# Designing a minibinder against an OmpH family protein

The target is an OmpH family outer membrane protein from Cellvibrionales. Its binding site is mostly helical and mixes hydrophobic and polar side chains.

Target sequence: MQKFKALIIVIMAAKSFPLWADQKIAVININAALVGSSLAQSEITALQESAEFVGLRAKLESAASDFQTLGKELEEKRLTWSSEQVAEHQKKMAYLQEDAQSAQKKLETENKLLQQRIQQKVNPAFQTALIELIDEEGITLLLDAKAVLHASPEANITAKVVDRINKGTSLADPLPPQE

Starting binder, 67 residues: SEAKEQLRQMLKSVFPEPFEAMAELKKEMAKGKTLQEALDSIPDENVYFDQIQYQIAMDIMKKLLPD

Structure prediction before any mutation:
Amino acid sequence: MQKFKALIIVIMAAKSFPLWADQKIAVININAALVGSSLAQSEITALQESAEFVGLRAKLESAASDFQTLGKELEEKRLTWSSEQVAEHQKKMAYLQEDAQSAQKKLETENKLLQQRIQQKVNPAFQTALIELIDEEGITLLLDAKAVLHASPEANITAKVVDRINKGTSLADPLPPQE
Amino acid sequence: SEAKEQLRQMLKSVFPEPFEAMAELKKEMAKGKTLQEALDSIPDENVYFDQIQYQIAMDIMKKLLPD
């Protein structure tokens, strides 16, 4: 039918529940709230500045640059080279693609480990912030912002949750950054 | 050029999802959206955790495929 009818049905369902408090529907993007926290951003920066991450990124960039250099040389000289010379150049380019893929896969592994660290460190403050905000604002139905067709900015509590996470971790932690 | 297209295809094979998400993200930010608003509009659930990979892909393309 229409996607807007699905939004209307959700609103009507909330009104159909005879709750003890006013009805208030809100939306949140949970992953955006986790990653947007100051603690998560500090973890992201620390990874990007780490020696292993910098080294893997350098390997990836070098493989891509060398692939391009060889590709340009092949384009310029193909007609003057033997078939064996062309094949050897293409083989070098294939190995550089494999090198880039290997470095990228290792960077992806580091990113997955980062996601685990962010979840472990931020999730307690996120859960506390969410529960407090739900209670304080009288939210009776909370939806995933990416699953709804539309919500007004006023219904989106992602930024409020991030702000509360940051206040909670700032009050609990020493003034110097954690190491 | 053929060399540029070969590099583009190699980068797409290395960064398949970031390559597609980056194009959509740039399109939304060109409309005046903030980064957060643009990320909210991307259907990929992992986009918030994958920003590092998106930035690496974009930096390589800007250096080697300037346009």

All structures and binding effects here are model predictions, and experiments might show something different. Each variant is made from, and compared with, the best design so far, called the incumbent.

## 1. A3S and L7F

Would A3S with L7F leave predicted binding unaffected? No, it drops sharply. In the binder's first helix, Ala3 packs against target Gly71 and Lys72, and Leu7 against target Gln68. The binder now sits differently, with Ser3 on target Phe67 and Phe7 on target Ala64. These larger side chains may not fit the original arrangement.

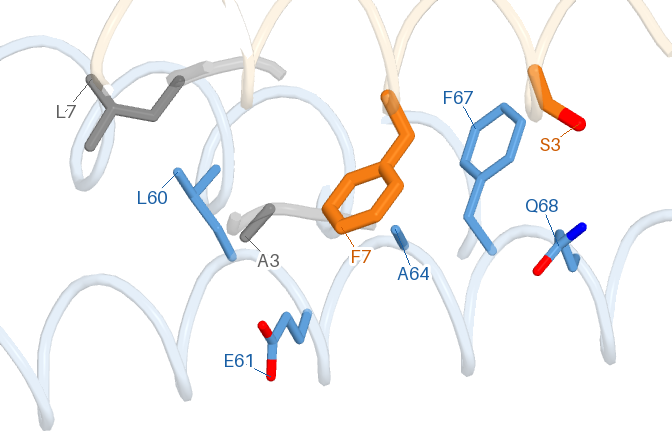
L7F and A3S with target Ala64, Phe67 and Gln68; old side chains are gray, new ones orange and target residues blue. Dashes in these pictures mark polar contacts in a single prediction; the description keeps to bonds found in a majority of the models.

## 2. F15M and E45D

After F15M and E45D, does the modelled binder hold on more or less avidly? Less avidly, it seems, and in another orientation. Loop residue Phe15 rests on target Leu60 and Gln104, whereas Met15 meets target Arg57. Asp45 loses Glu45's faint contact with target Asn31 and Lys146. Losing the ring may matter, but neither mutation is tested alone.

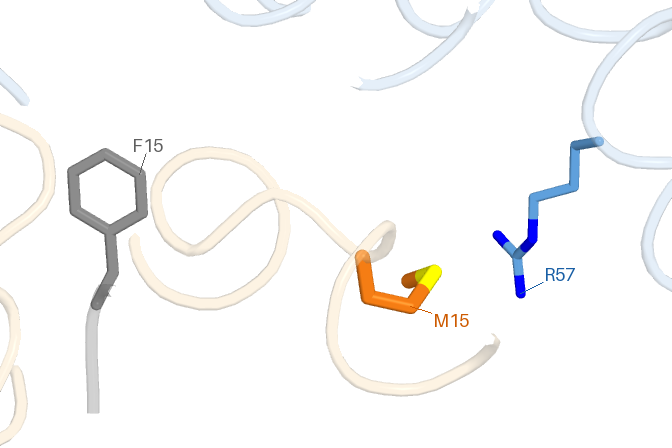
F15M with target Arg57.

## 3. I60P and L65M

Say we introduce I60P and L65M: gain, loss or no real change? A large predicted loss, with no reliable placement on the target. In the incumbent, Ile60 of helix 4 packs against target Leu60 and Glu61, while Leu65 only grazes target Gln68. Proline disrupts helices, making it the likelier cause.

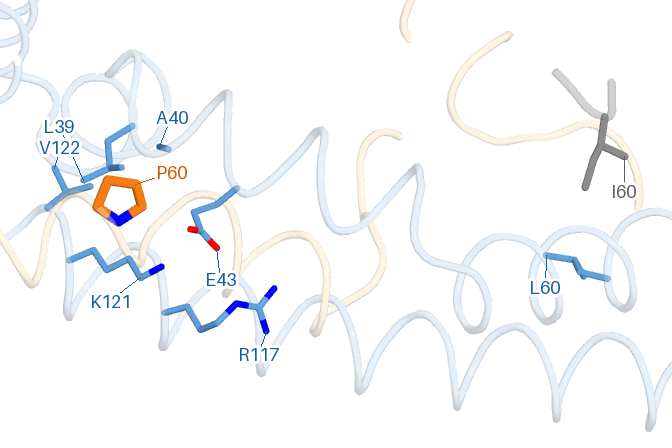
I60P overlaid on the incumbent's pose, with target residues including Leu39, Glu43 and Leu60.

## 4. Y48F

Is it true that Y48F leaves binding unaffected? No, predicted binding falls steeply. Tyr48 in helix 4 lies against target Asn29, Asn31, Ala32 and Val35. The binder shifts, putting Phe48 against target Asn111, Leu114, Gln115 and Ile118. Only a hydroxyl is removed, suggesting that it suits the original patch's polar asparagines.

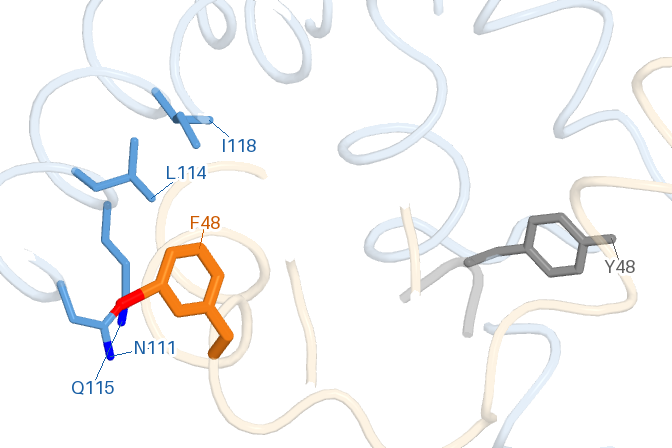
Y48F with target Asn111, Leu114, Gln115 and Ile118.

## 5. L7Y and D59S

With L7Y and D59S, is predicted binding more or less avid? Much less avid, and the binder is repositioned. Tyr7 meets target Ala64 instead of Gln68. Ser59 cannot keep Asp59's salt bridge to target Arg57 and lands by target Gln127. Either the added bulk or the missing charge could be responsible.

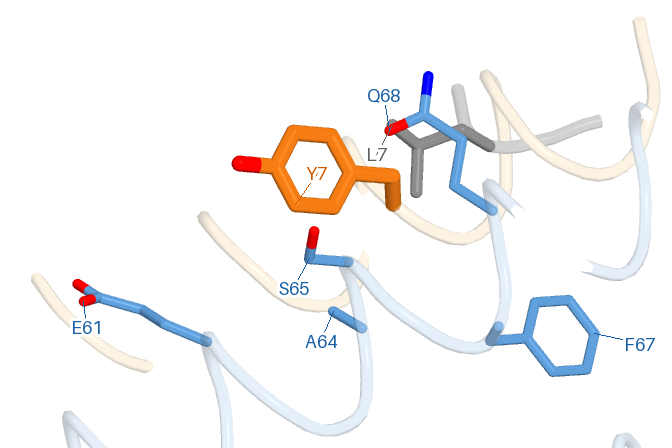
L7Y with target Glu61, Ala64, Ser65, Phe67 and Gln68.

## 6. F15Q and L64Y

Suppose we make F15Q and L64Y: does binding gain, lose or hold? It is predicted to lose heavily, and no dependable complex emerges. Polar glutamine replaces the ring that covers target Leu60. Tyrosine may also crowd the spot where binder Leu64 fits against target Ala64, Ser65 and Gln68.

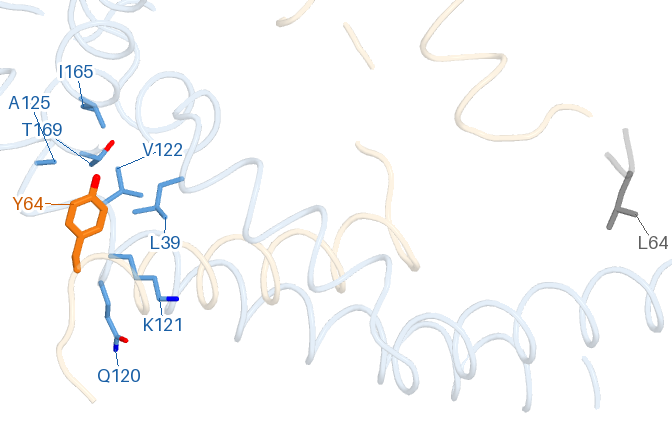
L64Y overlaid on the incumbent's pose, with target residues including Leu39, Lys121 and Val122.

## 7. A30E and D40Y

Would binding be indifferent to A30E with D40Y? No, it is predicted to rise. Position 30 in helix 2 makes no lasting target contact either way. In helix 3, Asp40 only brushes target Asn29 and Lys146, while Tyr40 packs against Asn29. Binder Gln6 also gains contact with target Phe67, and binder Gln53 a hydrogen bond to target Gln104. The broad tyrosine ring plausibly helps, though its effect is not isolated. This variant becomes the incumbent.

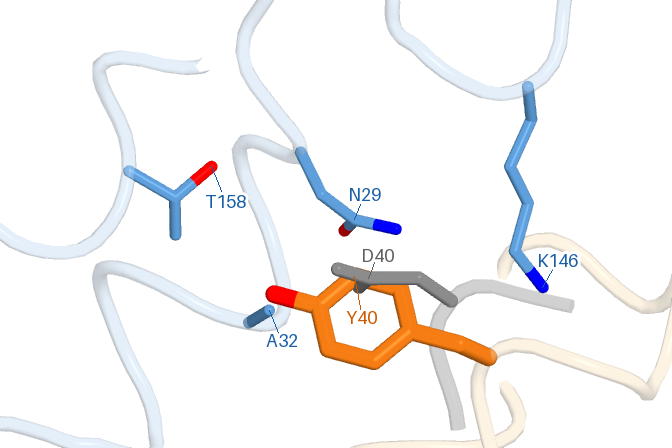
D40Y with target Asn29, Ala32, Lys146 and Thr158.

## 8. Q53E

After Q53E, does the binder bind more or less avidly? Apparently neither; predicted binding looks unchanged. Binder Gln53 hydrogen-bonds to target Gln104 and the backbone of target Leu107. Glutamate keeps the first bond, loses the second and brings negative charge near target Glu108, seemingly at little net cost. The incumbent stays.

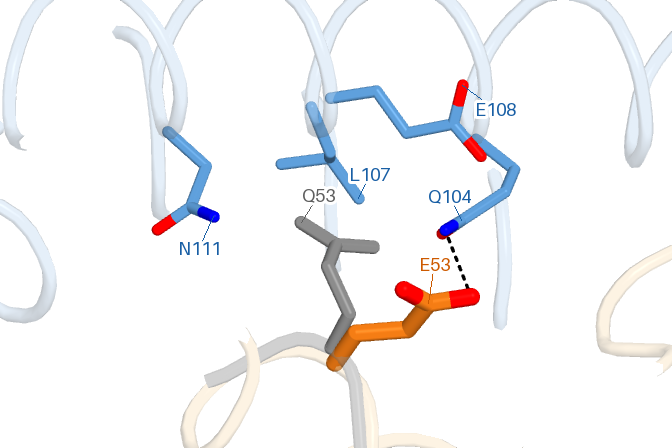
Q53E with target Gln104, Leu107, Glu108 and Asn111.

## 9. P18S and I42N

Say we engineer in P18S and I42N: gain, loss or no real change? A predicted loss. Position 18 has no persistent target contact. Ile42's backbone hydrogen-bonds to target Lys146, but Asn42 merely skims target Asn29, and binder Glu45 loses its backbone bond to target Asn31. Isoleucine may help hold this loop in shape, though losing the proline could also contribute.

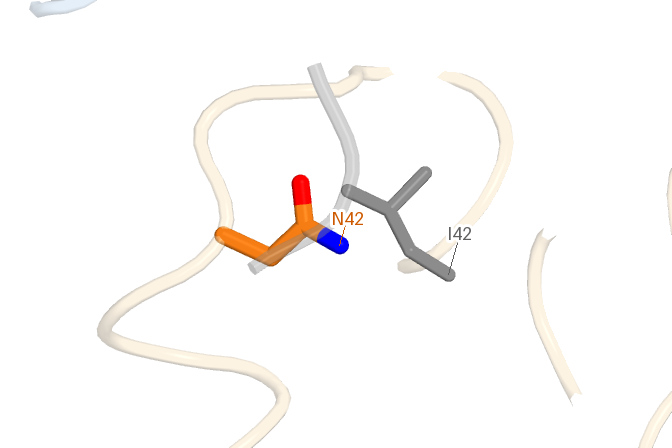
I42N, with no target residue close enough to draw.

## 10. E17K and D44N

Is it true that E17K with D44N leaves binding unaffected? Yes, essentially, in the model. Neither residue at position 17, in helix 2, engages the target steadily. Neutral Asn44 gives up Asp44's marginal contact with positive target Lys146, and binder Glu45's bond to target Asn31 disappears. Neither mutation is kept here.

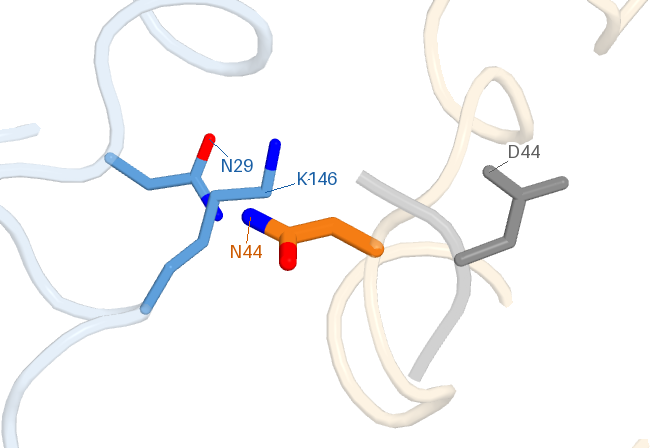
D44N with target Asn29 and Lys146.

## 11. E17K

With E17K alone, is binding more or less avid? More avid, the model suggests. The contacts do not explain this: Lys17 makes no regular target contact, and binder Tyr48 even loses a hydrogen bond to target Asn29. The comparison implies that D44N offsets the benefit in the previous variant. E17K joins the incumbent.

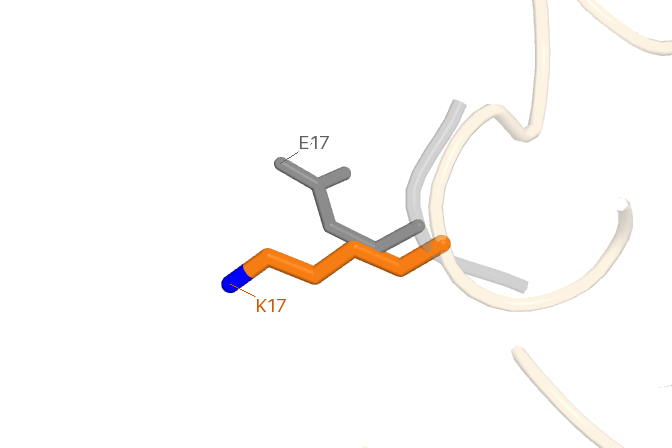
E17K, with no target residue close enough to draw.

## 12. L39F

Suppose we introduce L39F: gain, loss or no real change? No real predicted change. In helix 3, both leucine and phenylalanine hardly reach target Lys146. Binder Phe49 picks up target Leu34 while binder Tyr40 leaves target Asn29, perhaps an even trade. The incumbent stands.

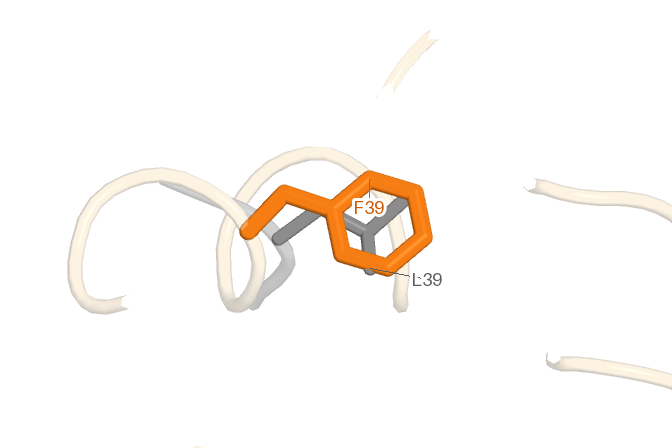
L39F, with no target residue close enough to draw.

## 13. A3T and D44Q

Would A3T with D44Q leave binding as it is? No, it is predicted to drop. Ala3 sits against target Lys72 and Glu75; Thr3 hydrogen-bonds to Glu75 and the backbone of target Gly71. However, Gln44 makes no stable contact, and binder Tyr40, Ile42 and Glu45 lose their links to target Asn29, Lys146 and Asn31, respectively. As with D44N, removing the charge may unsettle the loop.

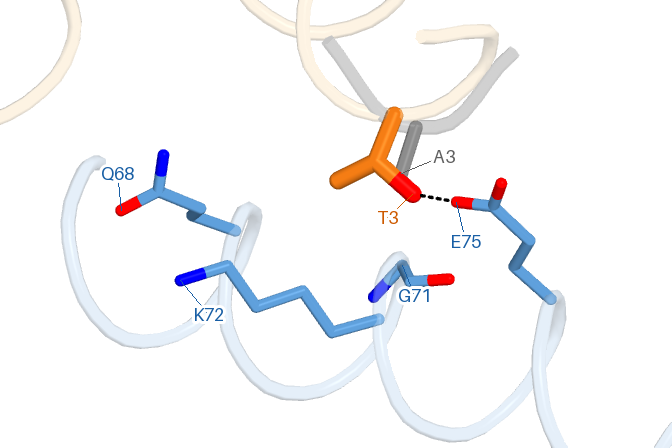
A3T with target Gln68, Gly71, Lys72 and Glu75.

## 14. E2N and E45L

After E2N and E45L, does the binder bind more or less avidly? Less avidly, by prediction. Asn2 forfeits Glu2's salt bridge to target Arg78. Leu45 packs against target Asn31, Val35 and Gln119, but Glu45's backbone bond to Asn31 is gone, as is binder Ile42's to target Lys146. The added packing apparently fails to compensate.

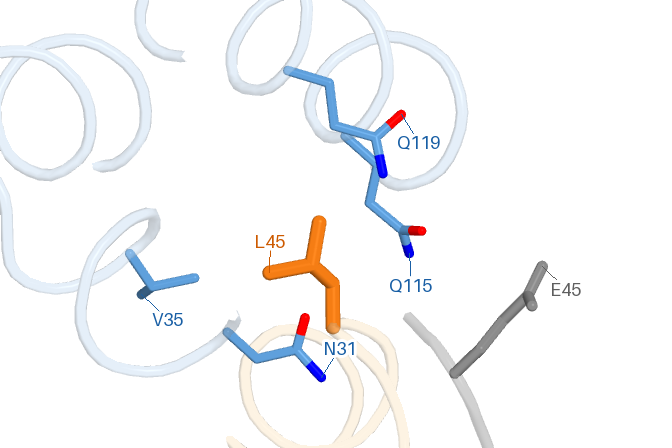
E45L with target Asn31, Val35, Gln115 and Gln119.

## 15. D59E

Say we make D59E: gain, loss or no real change? The model shows no real change. The longer acid in helix 4 keeps the salt bridge to target Arg57, though it nears the like charge of target Glu61. Either acid seems to serve, and the incumbent retains aspartate.

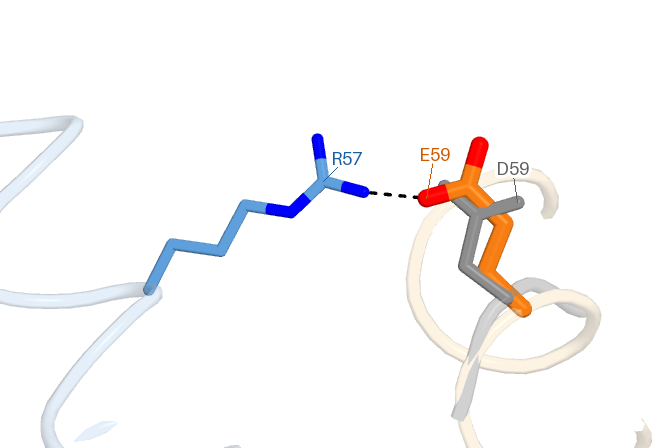
D59E with target Arg57.

## 16. E2I

Is it true that E2I leaves binding unaffected? Yes, predicted binding is about the same. Ile2 loses the salt bridge to target Arg78 and only brushes target Glu75. That bridge therefore looks dispensable, which points toward E45L as the costlier mutation in variant 14. The incumbent remains.

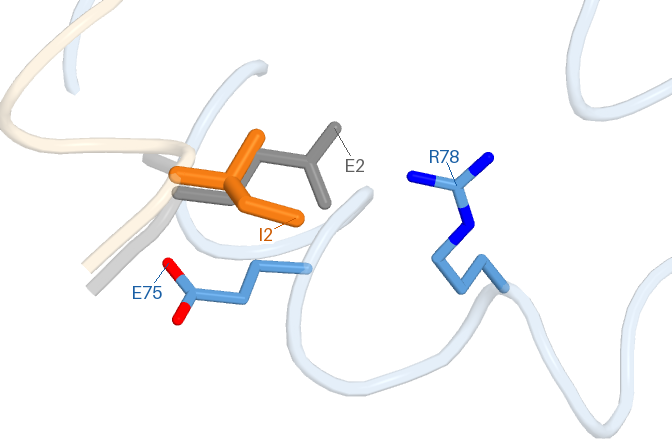
E2I with target Glu75 and Arg78.

## The resulting design

The best design is variant 11, carrying E17K, A30E and D40Y. Its interface is confidently modelled, and it is predicted to bind far better than the starting binder.

Final sequence: SEAKEQLRQMLKSVFPKPFEAMAELKKEMEKGKTLQEALYSIPDENVYFDQIQYQIAMDIMKKLLPD

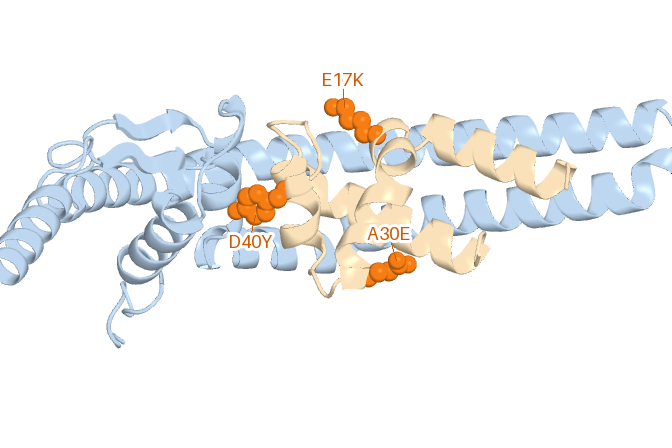
The final complex, with the target pale blue, the binder pale orange and side chains that differ from the start as orange spheres.

## What the predictions favor

Binder helices 1 and 4 carry most of the interface. The clearest preference is tyrosine at binder position 48, against target Asn31, Ala32 and Val35. Hydrophobic Met10, Val14, Phe49, Ile52 and Ile56 also line the binder's face, although none is varied here.

Paired mutations suggest keeping binder Ala3 small, Leu7 and Leu64 aliphatic, Phe15 aromatic, and Ile60 hydrophobic and helix-compatible beside target Leu60. Either acid at binder position 59 suits target Arg57, while positions 2, 39 and 53 tolerate the substitutions tried.

The predictions also favor binder Lys17, Tyr40 together with Glu30, and an intact loop of Ile42, Asp44 and Glu45 near target Asn31 and Lys146. They argue against removing Tyr48's hydroxyl and, more tentatively, against aromatic rings at binder position 7, proline within helix 4, and trading the loop's backbone hydrogen bonds for contacts elsewhere.